# Designing an antibody Fv against Tail protein X

This site on bacterial Tail protein X poses a mixed chemical problem. It offers strand backbone that can form hydrogen bonds, nonpolar side chains that can be shielded from water, and charges of both signs. A binder has to cover the nonpolar surface without leaving polar groups buried and unpaired.

Target sequence: MTQAYLEHITKPGERWDLIAYRYYGNAKLLHHILKANPNMLCNPDRPVPLILEPGITLRIPVLEQAQIEAVRLPPWKQGAT

Starting antibody Fv: VH: QVQLVQSGAEVKKPGSSVKVSCKASGGTFSLDAISWVRQAPGQGLEWMGWIFIVDDTPNYAQKFQGRVIITADESSNTAYMELNSLKSEDTAVYYCAKNPYTQLPDGDVMYGLYFDIWGQGTMVTVSS VL: DIVLTQTPLSLPVSLGDQASISCRSSQSLEHFFDDDQLHWYLQKPGQSPKLLIYKVSNRASGVPDRFSGSGSGTDFTLKISRVEAEDLGVYFCSQFPTIRSRTFGAGTKLELK

Co-folded model of the target and the binder:
């Protein structure tokens, strides 16, 4: 399946969590961006850098609205209609 | 060269629905991202939502969530915007617009975040 | 949500004048970094909007070099070095805050004195 991405070119001092907040409104969704940019992943023994080098082109995956909304709901609201 | 041609003007009553079409030509519709933007008389521009044709994924502005449905039909190269429960304040010109894109070496698609091609607009009037 | 404030709302000019249009984005406590996704559109009377400048300073295809965009942070400017009759209309700035939102300024009407 062809995947859709938005283009993001990093700026000085940007953070993975703030980029996720920028595009999704929720910093907790940063793992989707990490998965889409595997060349930014370190080996298991090293943490992913919190702050990015400037000038890097990132692929920002287009998420379904349900994916964005489900993460944002507190647990006691997920069953409510 | 890409063109977006929209359906004709509509007059609707409050409480009804409208479905506006946007037919693409001159490009590869299956790769397009199509947005819908409206402009009330004498007012500015208001984004309603978009759809990525490659994976049939719509995203809606919070204001329109629950009232707008954006779909696409690849066989006719046409995107649609349906707005339900119409009110008089929904009277506006409705535009479709597309983003530019680049195909990546692995076959995926990366989209710009601006609109390079716009449809001609469709006037929707909601009155009793 | 981000609010884009354009000034002025109306800009009367004579042909040949230099024109300058400002767009200022609001900052929430949660947005502290520069955003290069600031775009400009021109809507001529009776027409749909047309892309003019993308990503702050890049002219769209066919846009003459008398148009220039600049800015960073929250403050952005569109300049026209010598206004021509074909430049008259309403200019909108736009920003892409999230995947679920696009924000437009209220518009600046460039018109003859």
């Amino acid at each position: 399946m062809t995947q859709a991405y938005l283009e993001h070119i990093t700026k000085p001092g940007e953070r993975w969590d703030l980029i996720a907040y920028r595009y999704y409104g929720n910093a907790k969704l940063l793992h989707h961006i990490l998965k889409a940019n595997p060349n930014m992943l370190c080996n298991p023994d090293r943490p992913v850098p919190l702050i990015l080098e400037p000038g890097i082109t990132l692929r920002i995956p287009v998420l379904e609205q349900a994916q964005i909304e489900a993460v944002r709901l507190p647990p006691w609201k997920q069953g409510a209609t | 060269q890409v063109q977006l041609v929209q359906s004709g003007a509509e007059v609707k009553k409050p409480g009804s629905s409208v479905k506006v079409s946007c037919k693409a030509s001159g490009g590869t519709f299956s790769l397009d991202a199509i947005s819908w933007v409206r402009q009330a008389p004498g007012q500015g521009l208001e984004w309603m939502g978009w759809i990525f044709i490659v994976d049939d994924t719509p995203n809606y502005a919070q204001k329109f969530q629950g009232r707008v449905i954006i779909t696409a039909d690849e066989s006719s190269n046409t995107a649609y915007m349906e707005l339900n429960s119409l009110k008089s304040e929904d009277t506006a010109v409705y535009y479709c617009a597309k983003n530019p894109y680049t195909q990546l070496p692995d076959g995926d698609v990366m989209y710009g975040l601006y609109f390079d091609i716009w449809g001609q607009g469709t006037m929707v009037t909601v009155s009793s | 949500d981000i609010v884009l404030t354009q000034t002025p709302l109306s800009l009367p000019v004579s042909l040949g004048d230099q024109a300058s249009i400002s767009c200022r984005s609001s900052q929430s406590l949660e947005h502290f970094f520069d955003d290069d996704q600031l775009h400009w559109y021109l809507q001529k009377p009776g027409q749909s909007p047309k892309l003019l400048i993308y990503k702050v300073s890049n002219r769209a295809s066919g846009v003459p070099d008398r148009f220039s965009g600049s800015g960073s942070g929250t403050d952005f400017t569109l300049k026209i070095s010598r206004v021509e009759a074909e430049d008259l209309g309403v200019y909108f700035c736009s920003q892409f805050p999230t995947i679920r939102s696009r924000t437009f300024g209220a518009g600046t009407k460039l018109e003859l004195k």

All structures and binding effects here are computed rather than measured. Numbering runs sequentially along each chain and follows no antibody scheme.

In the starting model, heavy-chain Val109 and Tyr111 in CDR-H3 pair their backbones with target Gln3, Tyr5 and Glu7. CDR-H2 covers target Ala4, Leu6 and Val62, while light-chain loops form salt bridges to target Glu7, Lys11, Arg22 and Glu69. Each mutant is compared with the baseline, the best design so far.

1. What happens to binding in the heavy-chain F52Y mutant? Result: It is predicted to go down, so the baseline stands. In CDR-H2, Phe52 rests against target Ala4, Leu6 and Val62. Tyrosine keeps Ala4 and Val62 but loses Leu6, and light-chain Ile99 also trades target Leu6 for Tyr24. The added hydroxyl may suit this nonpolar patch poorly.

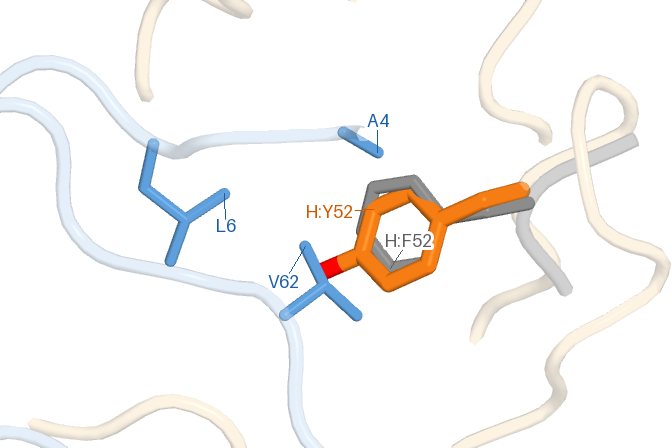
Heavy-chain F52Y, with the old side chain gray, the new one orange, and target Ala4, Leu6 and Val62 blue. Only one of the repeated predictions is pictured each time, with dashes for its possible hydrogen bonds; the text follows the consensus of the predictions, so the two can differ.

2. How would you describe the impact of light-chain R100E on binding? Result: Negligible, by prediction, and arginine stays. Arg100 in CDR-L3 contacts target Gln65 and forms a salt bridge with Glu69, but sits near the target's positive Arg72. Glutamate gives up both charge interactions and adds a hydrogen bond to Gln65, so gains and losses may cancel.

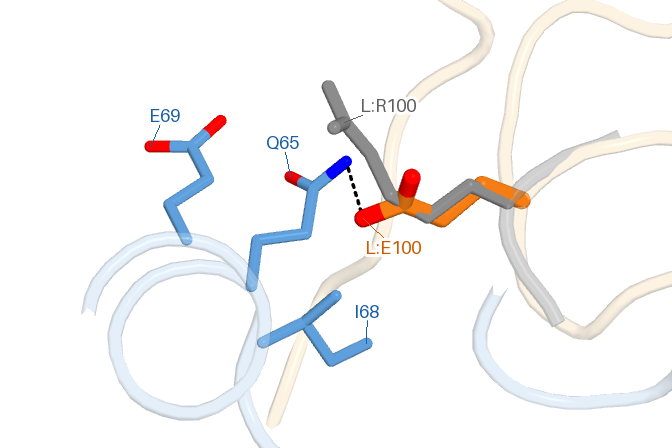
Light-chain R100E with target Gln65, Ile68 and Glu69.

3. Assuming the heavy-chain D55N mutant were built, would it beat the baseline at binding the target? Result: The prediction is yes, and D55N joins the baseline. This CDR-H2 residue only grazes target Thr2 and Ala4 before and after, so the contacts do not explain the gain. A neutral amide may be easier than a carboxylate to withdraw partly from water.

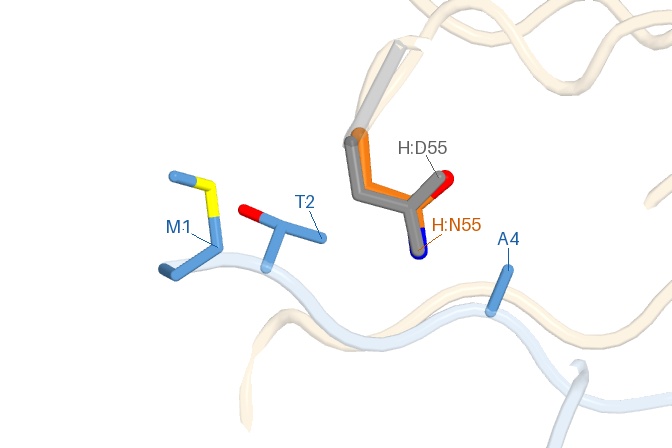
Heavy-chain D55N with target Met1, Thr2 and Ala4.

4. What happens to binding with light-chain E30L? Result: It is expected to stay put, and the change is dropped. Glu30 in CDR-L1 hydrogen-bonds to target Tyr21 in the starting model, but has no consistent partner in the current baseline. Leucine finds none either.

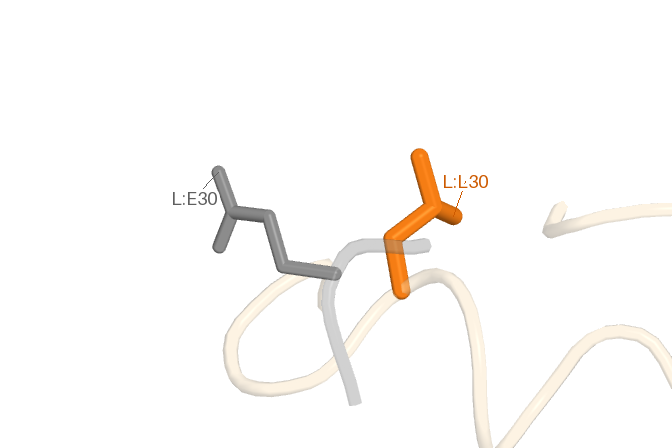
Light-chain E30L, with the old binder overlaid on the new pose and no target residue near enough to draw.

5. How would you describe the impact of heavy-chain P58R? Result: Positive for predicted binding, so P58R is carried forward with D55N. Proline and arginine alike only brush target Gln65 from CDR-H2. New contacts appear elsewhere: heavy-chain Asn55 with target Met1, heavy-chain Thr57 with target Val62, and light-chain Ile99 with target Tyr24. Proline restricts the backbone, so replacing it may let the loop settle differently.

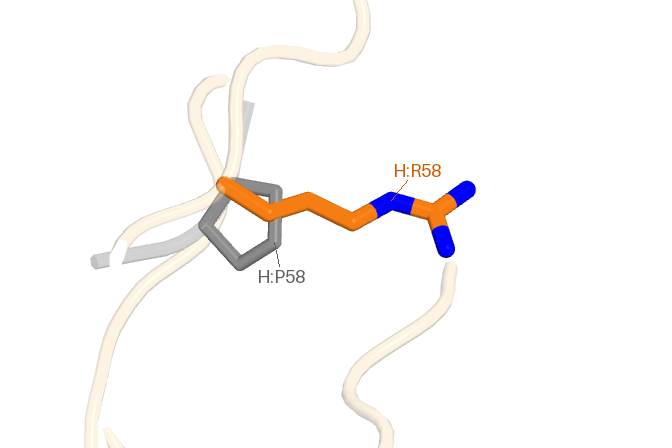
Heavy-chain P58R, with no target residue near enough to draw.

6. If built, would the heavy-chain L113M mutant bind better than the baseline? Result: Probably not; they are predicted to be even, and leucine stays. Leu113 in CDR-H3 lies against target Leu6. Methionine keeps that contact and reaches target Tyr23, but light-chain Ile99 loses touch with Leu6. The nonpolar packing seems merely redistributed.

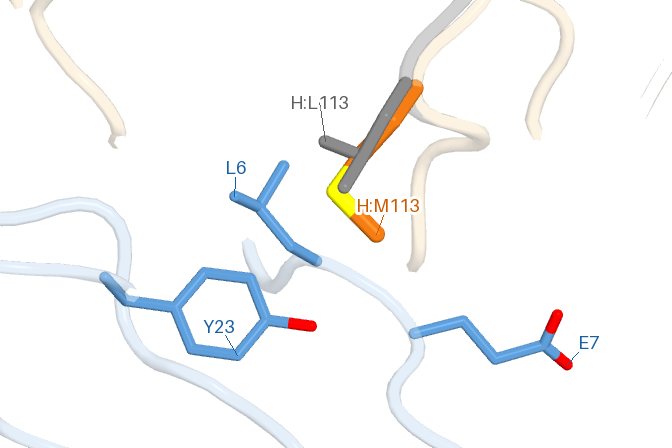
Heavy-chain L113M with target Leu6, Glu7 and Tyr23.

7. What happens to binding when light-chain E30L is made on the baseline that now includes heavy-chain P58R? Result: It is predicted to hold level, and glutamate stays. Neither side chain engages the target consistently. Heavy-chain Trp50 and light-chain Ile99 lose target Leu6, and heavy-chain Met110 loses target Thr57, at no evident cost.

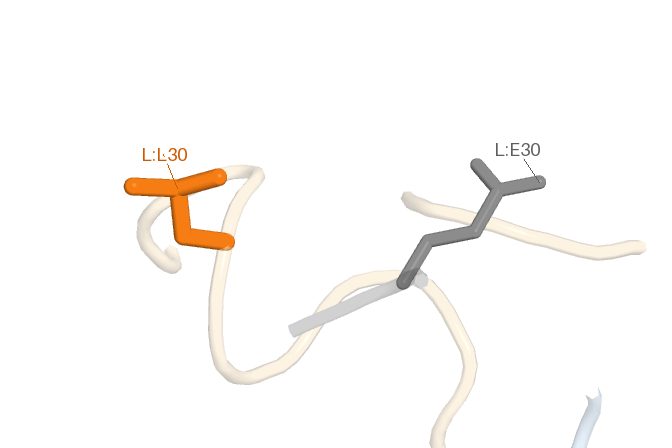
Light-chain E30L, with the old binder superimposed on the new pose and no target residue within drawing range.

8. How would you rate the effect of heavy-chain R58H on binding? Result: Negligible in the computation, so arginine remains. Histidine skims target Glu64 as well as Gln65. Heavy-chain Asn55 loses target Met1 and light-chain Phe33 loses target Arg22, which suggests that neither contact is essential.

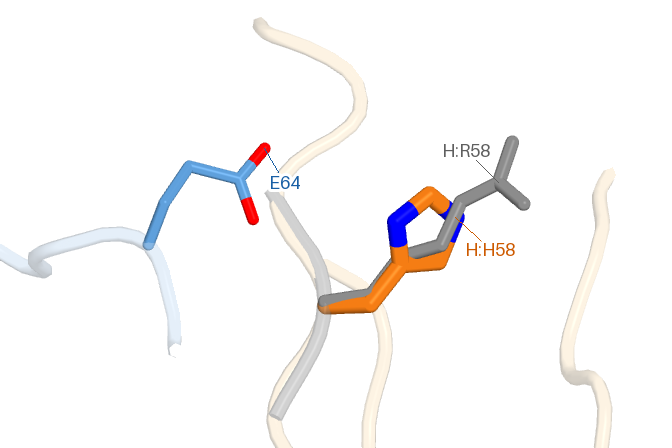
Heavy-chain R58H with target Glu64.

9. Would the light-chain F32S mutant beat the baseline at binding? Result: Probably not; a tie is predicted, and phenylalanine stays. Phe32 in CDR-L1 has no stable target contact, so removing its ring sacrifices little at the interface. Serine makes only glancing contact with target Leu18 and Arg22.

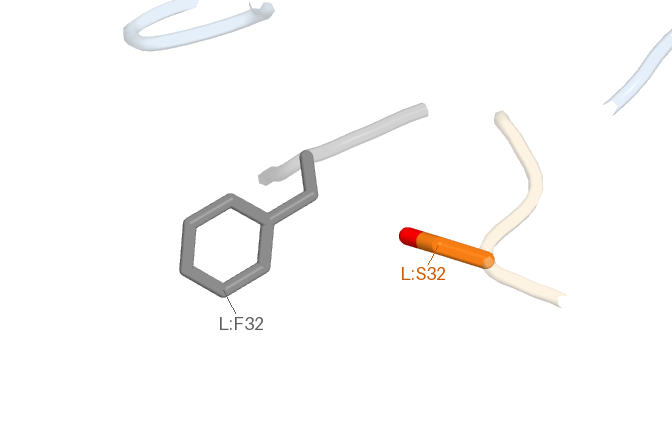
Light-chain F32S, with the old binder overlaid on the new pose and no target residue near enough to draw.

10. What happens to binding in the light-chain P97Y mutant? Result: Modelled binding stays about the same, and proline is kept. This CDR-L3 position hydrogen-bonds to target Arg22 through its backbone, which tyrosine also supplies. Neighbouring light-chain Thr98 gains contact with target Tyr23 without a clear benefit.

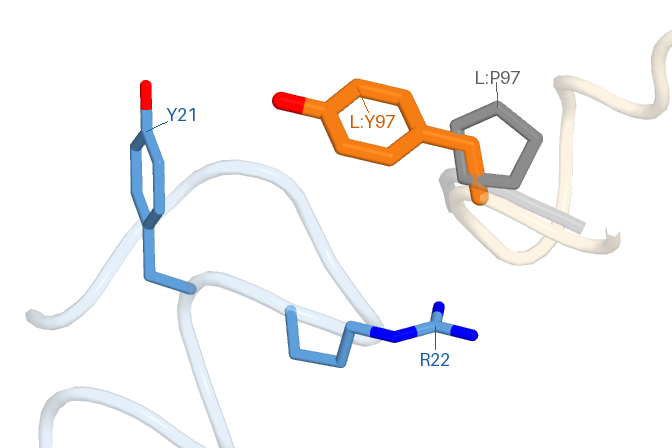
Light-chain P97Y with target Tyr21 and Arg22.

11. How would you describe the impact of heavy-chain D108L on binding? Result: Strongly negative, by prediction, so aspartate stays. Asp108 in CDR-H3 hydrogen-bonds to the backbone of target Gln3 and lies against Gln3 and Tyr5. Leucine retains only the Tyr5 contact, and the salt bridge from heavy-chain Asp106 to target Arg59 also disappears. A hydrocarbon side chain cannot accept the hydrogen bond, which may help position the loop.

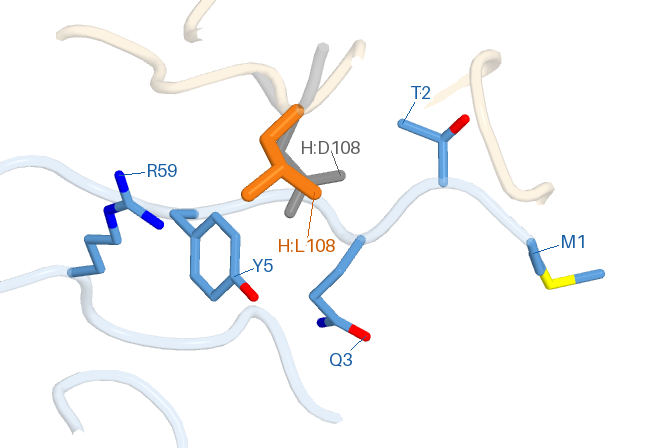
Heavy-chain D108L with target Met1, Thr2, Gln3, Tyr5 and Arg59.

12. Assuming the light-chain F33V mutant were built, would it bind better than the baseline? Result: Probably not; they are computed to be even, and phenylalanine remains. Phe33 in CDR-L1 leans on target Leu18 and Arg22, whereas the smaller valine meets target Glu14. The ring's contacts appear replaceable.

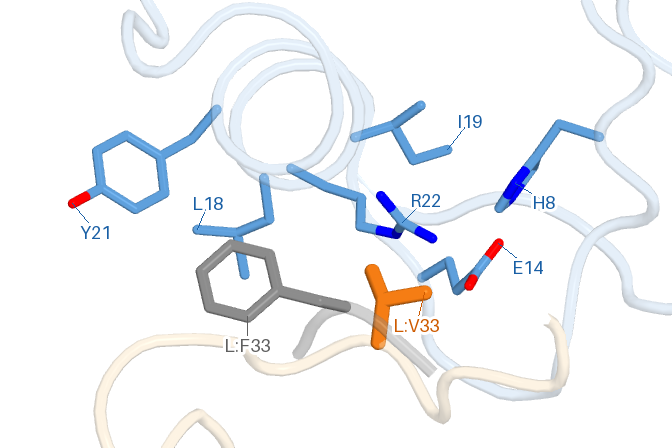
Light-chain F33V with target His8, Glu14, Leu18, Ile19, Tyr21 and Arg22.

13. What happens to binding with light-chain F33R? Result: It is expected to hold steady, and the change is dropped. Arginine exchanges the ring's contacts with target Leu18 and Arg22 for Lys11 and Glu14. Light-chain Phe32 now touches Arg22, while light-chain Asp35 loses its salt bridge to it. This loop seems to have several comparable arrangements.

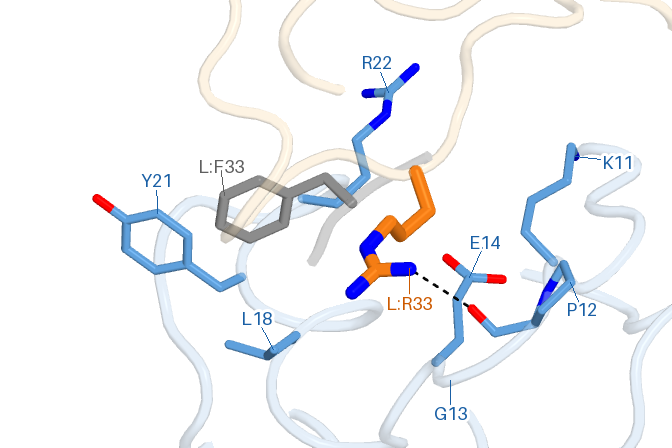
Light-chain F33R with target Lys11, Pro12, Gly13, Glu14, Leu18, Tyr21 and Arg22.

14. How would you describe the impact of light-chain I99G? Result: Negligible for predicted binding, and isoleucine stays. Ile99 in CDR-L3 contacts target Leu6, Tyr24 and Val62 and pairs its backbone with that of Tyr23. Glycine only skims the target from Tyr21 to Gly25, and light-chain Pro97 loses its hydrogen bond to target Arg22. The contacts do not explain why these losses are tolerated.

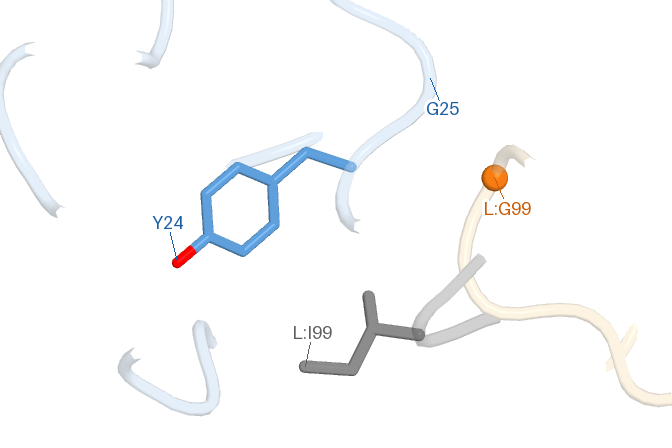
Light-chain I99G with target Tyr24 and Gly25, the old binder overlaid on the new pose.

15. If built, would the light-chain D34Y mutant beat the baseline? Result: Probably not; predicted binding is level, so aspartate remains. Both side chains rest against target Lys11 from CDR-L1, suggesting that this contact does not require a negative charge.

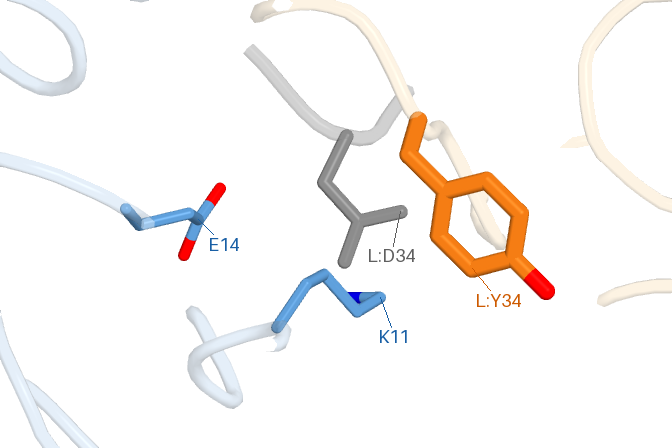
Light-chain D34Y with target Lys11 and Glu14.

16. What happens to binding in the heavy-chain R58K mutant? Result: It is predicted to stay put, and arginine is kept. Lysine, like arginine, hardly reaches target Gln65. Since arginine, histidine and lysine fare alike, the earlier gain may owe more to removing proline than to any particular replacement.

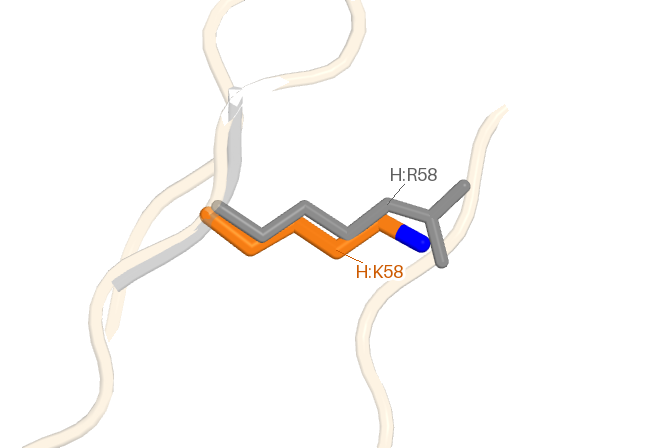
Heavy-chain R58K, with no target residue within drawing range.

17. How would you rate the effect of heavy-chain D108Y on binding? Result: Strongly negative in the prediction, and the baseline stands. Tyrosine preserves contact with target Gln3 and Tyr5 but loses the hydrogen bond to the Gln3 backbone. Leucine loses the same bond, so the likely lesson is that packing cannot substitute for a compact, well-placed acceptor here.

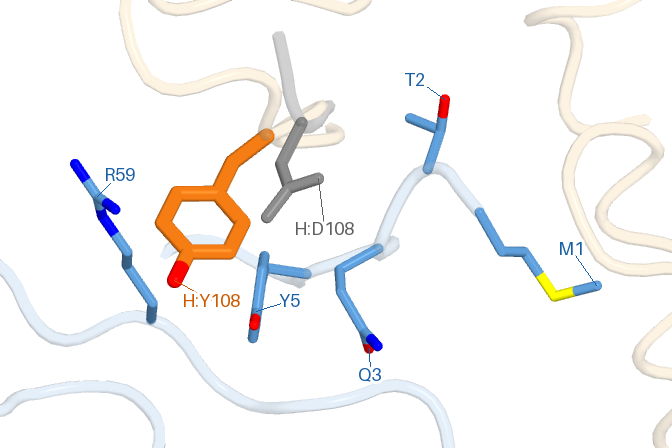
Heavy-chain D108Y with target Met1, Thr2, Gln3, Tyr5 and Arg59.

18. Would the light-chain T98V mutant bind the target better than the baseline? Result: Probably not; they are expected to be even, and threonine stays. Thr98 in CDR-L3 lightly brushes target Arg22, Tyr23 and Gly25. The similarly shaped valine does likewise and also grazes Tyr21, so the hydroxyl appears to contribute little.

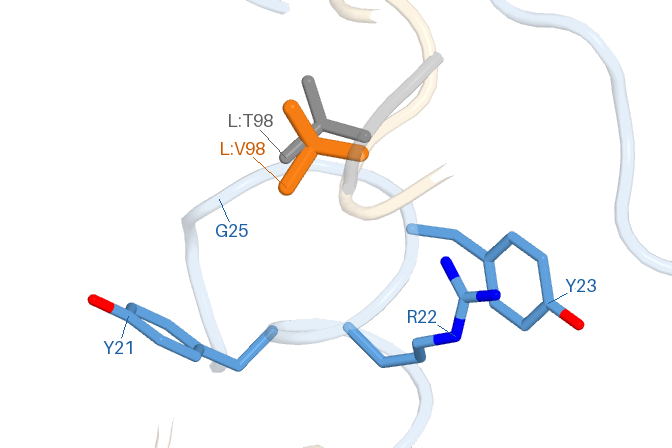
Light-chain T98V with target Tyr21, Arg22, Tyr23 and Gly25.

The best design overall carries heavy-chain D55N + P58R. Its predicted binding is far better than that of the starting design, and its interface is modelled with moderate confidence.

Final sequence: VH: QVQLVQSGAEVKKPGSSVKVSCKASGGTFSLDAISWVRQAPGQGLEWMGWIFIVNDTRNYAQKFQGRVIITADESSNTAYMELNSLKSEDTAVYYCAKNPYTQLPDGDVMYGLYFDIWGQGTMVTVSS VL: DIVLTQTPLSLPVSLGDQASISCRSSQSLEHFFDDDQLHWYLQKPGQSPKLLIYKVSNRASGVPDRFSGSGSGTDFTLKISRVEAEDLGVYFCSQFPTIRSRTFGAGTKLELK

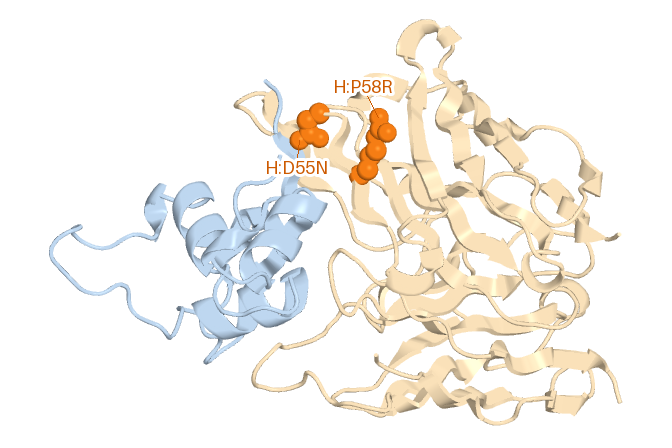
The final complex, with the target pale blue, the binder pale orange, and the side chains of heavy-chain D55N + P58R as orange spheres.

For this target, the predictions favor a CDR-H3 that pairs with the target strand through the backbones of heavy-chain Val109 and Tyr111, with a short hydrogen-bond acceptor, heavy-chain Asp108, meeting the backbone of target Gln3. In CDR-H2, they favor phenylalanine at heavy-chain position 52 against target Ala4, Leu6 and Val62, neutral asparagine over aspartate at 55, and arginine, histidine or lysine over proline at 58.

Salt bridges from heavy-chain Asp106 to target Arg59, and from light-chain Asp35, Asp36 and Lys55 to target Arg22, Lys11 and Glu7 respectively, add to the modelled interface, though no mutant tests them directly. The light-chain positions tried tolerate varied side chains without a predicted gain. The changes to avoid, by these predictions, lie in the heavy chain: a hydroxyl on the ring at position 52 and, above all, a bulky nonpolar or aromatic replacement for Asp108.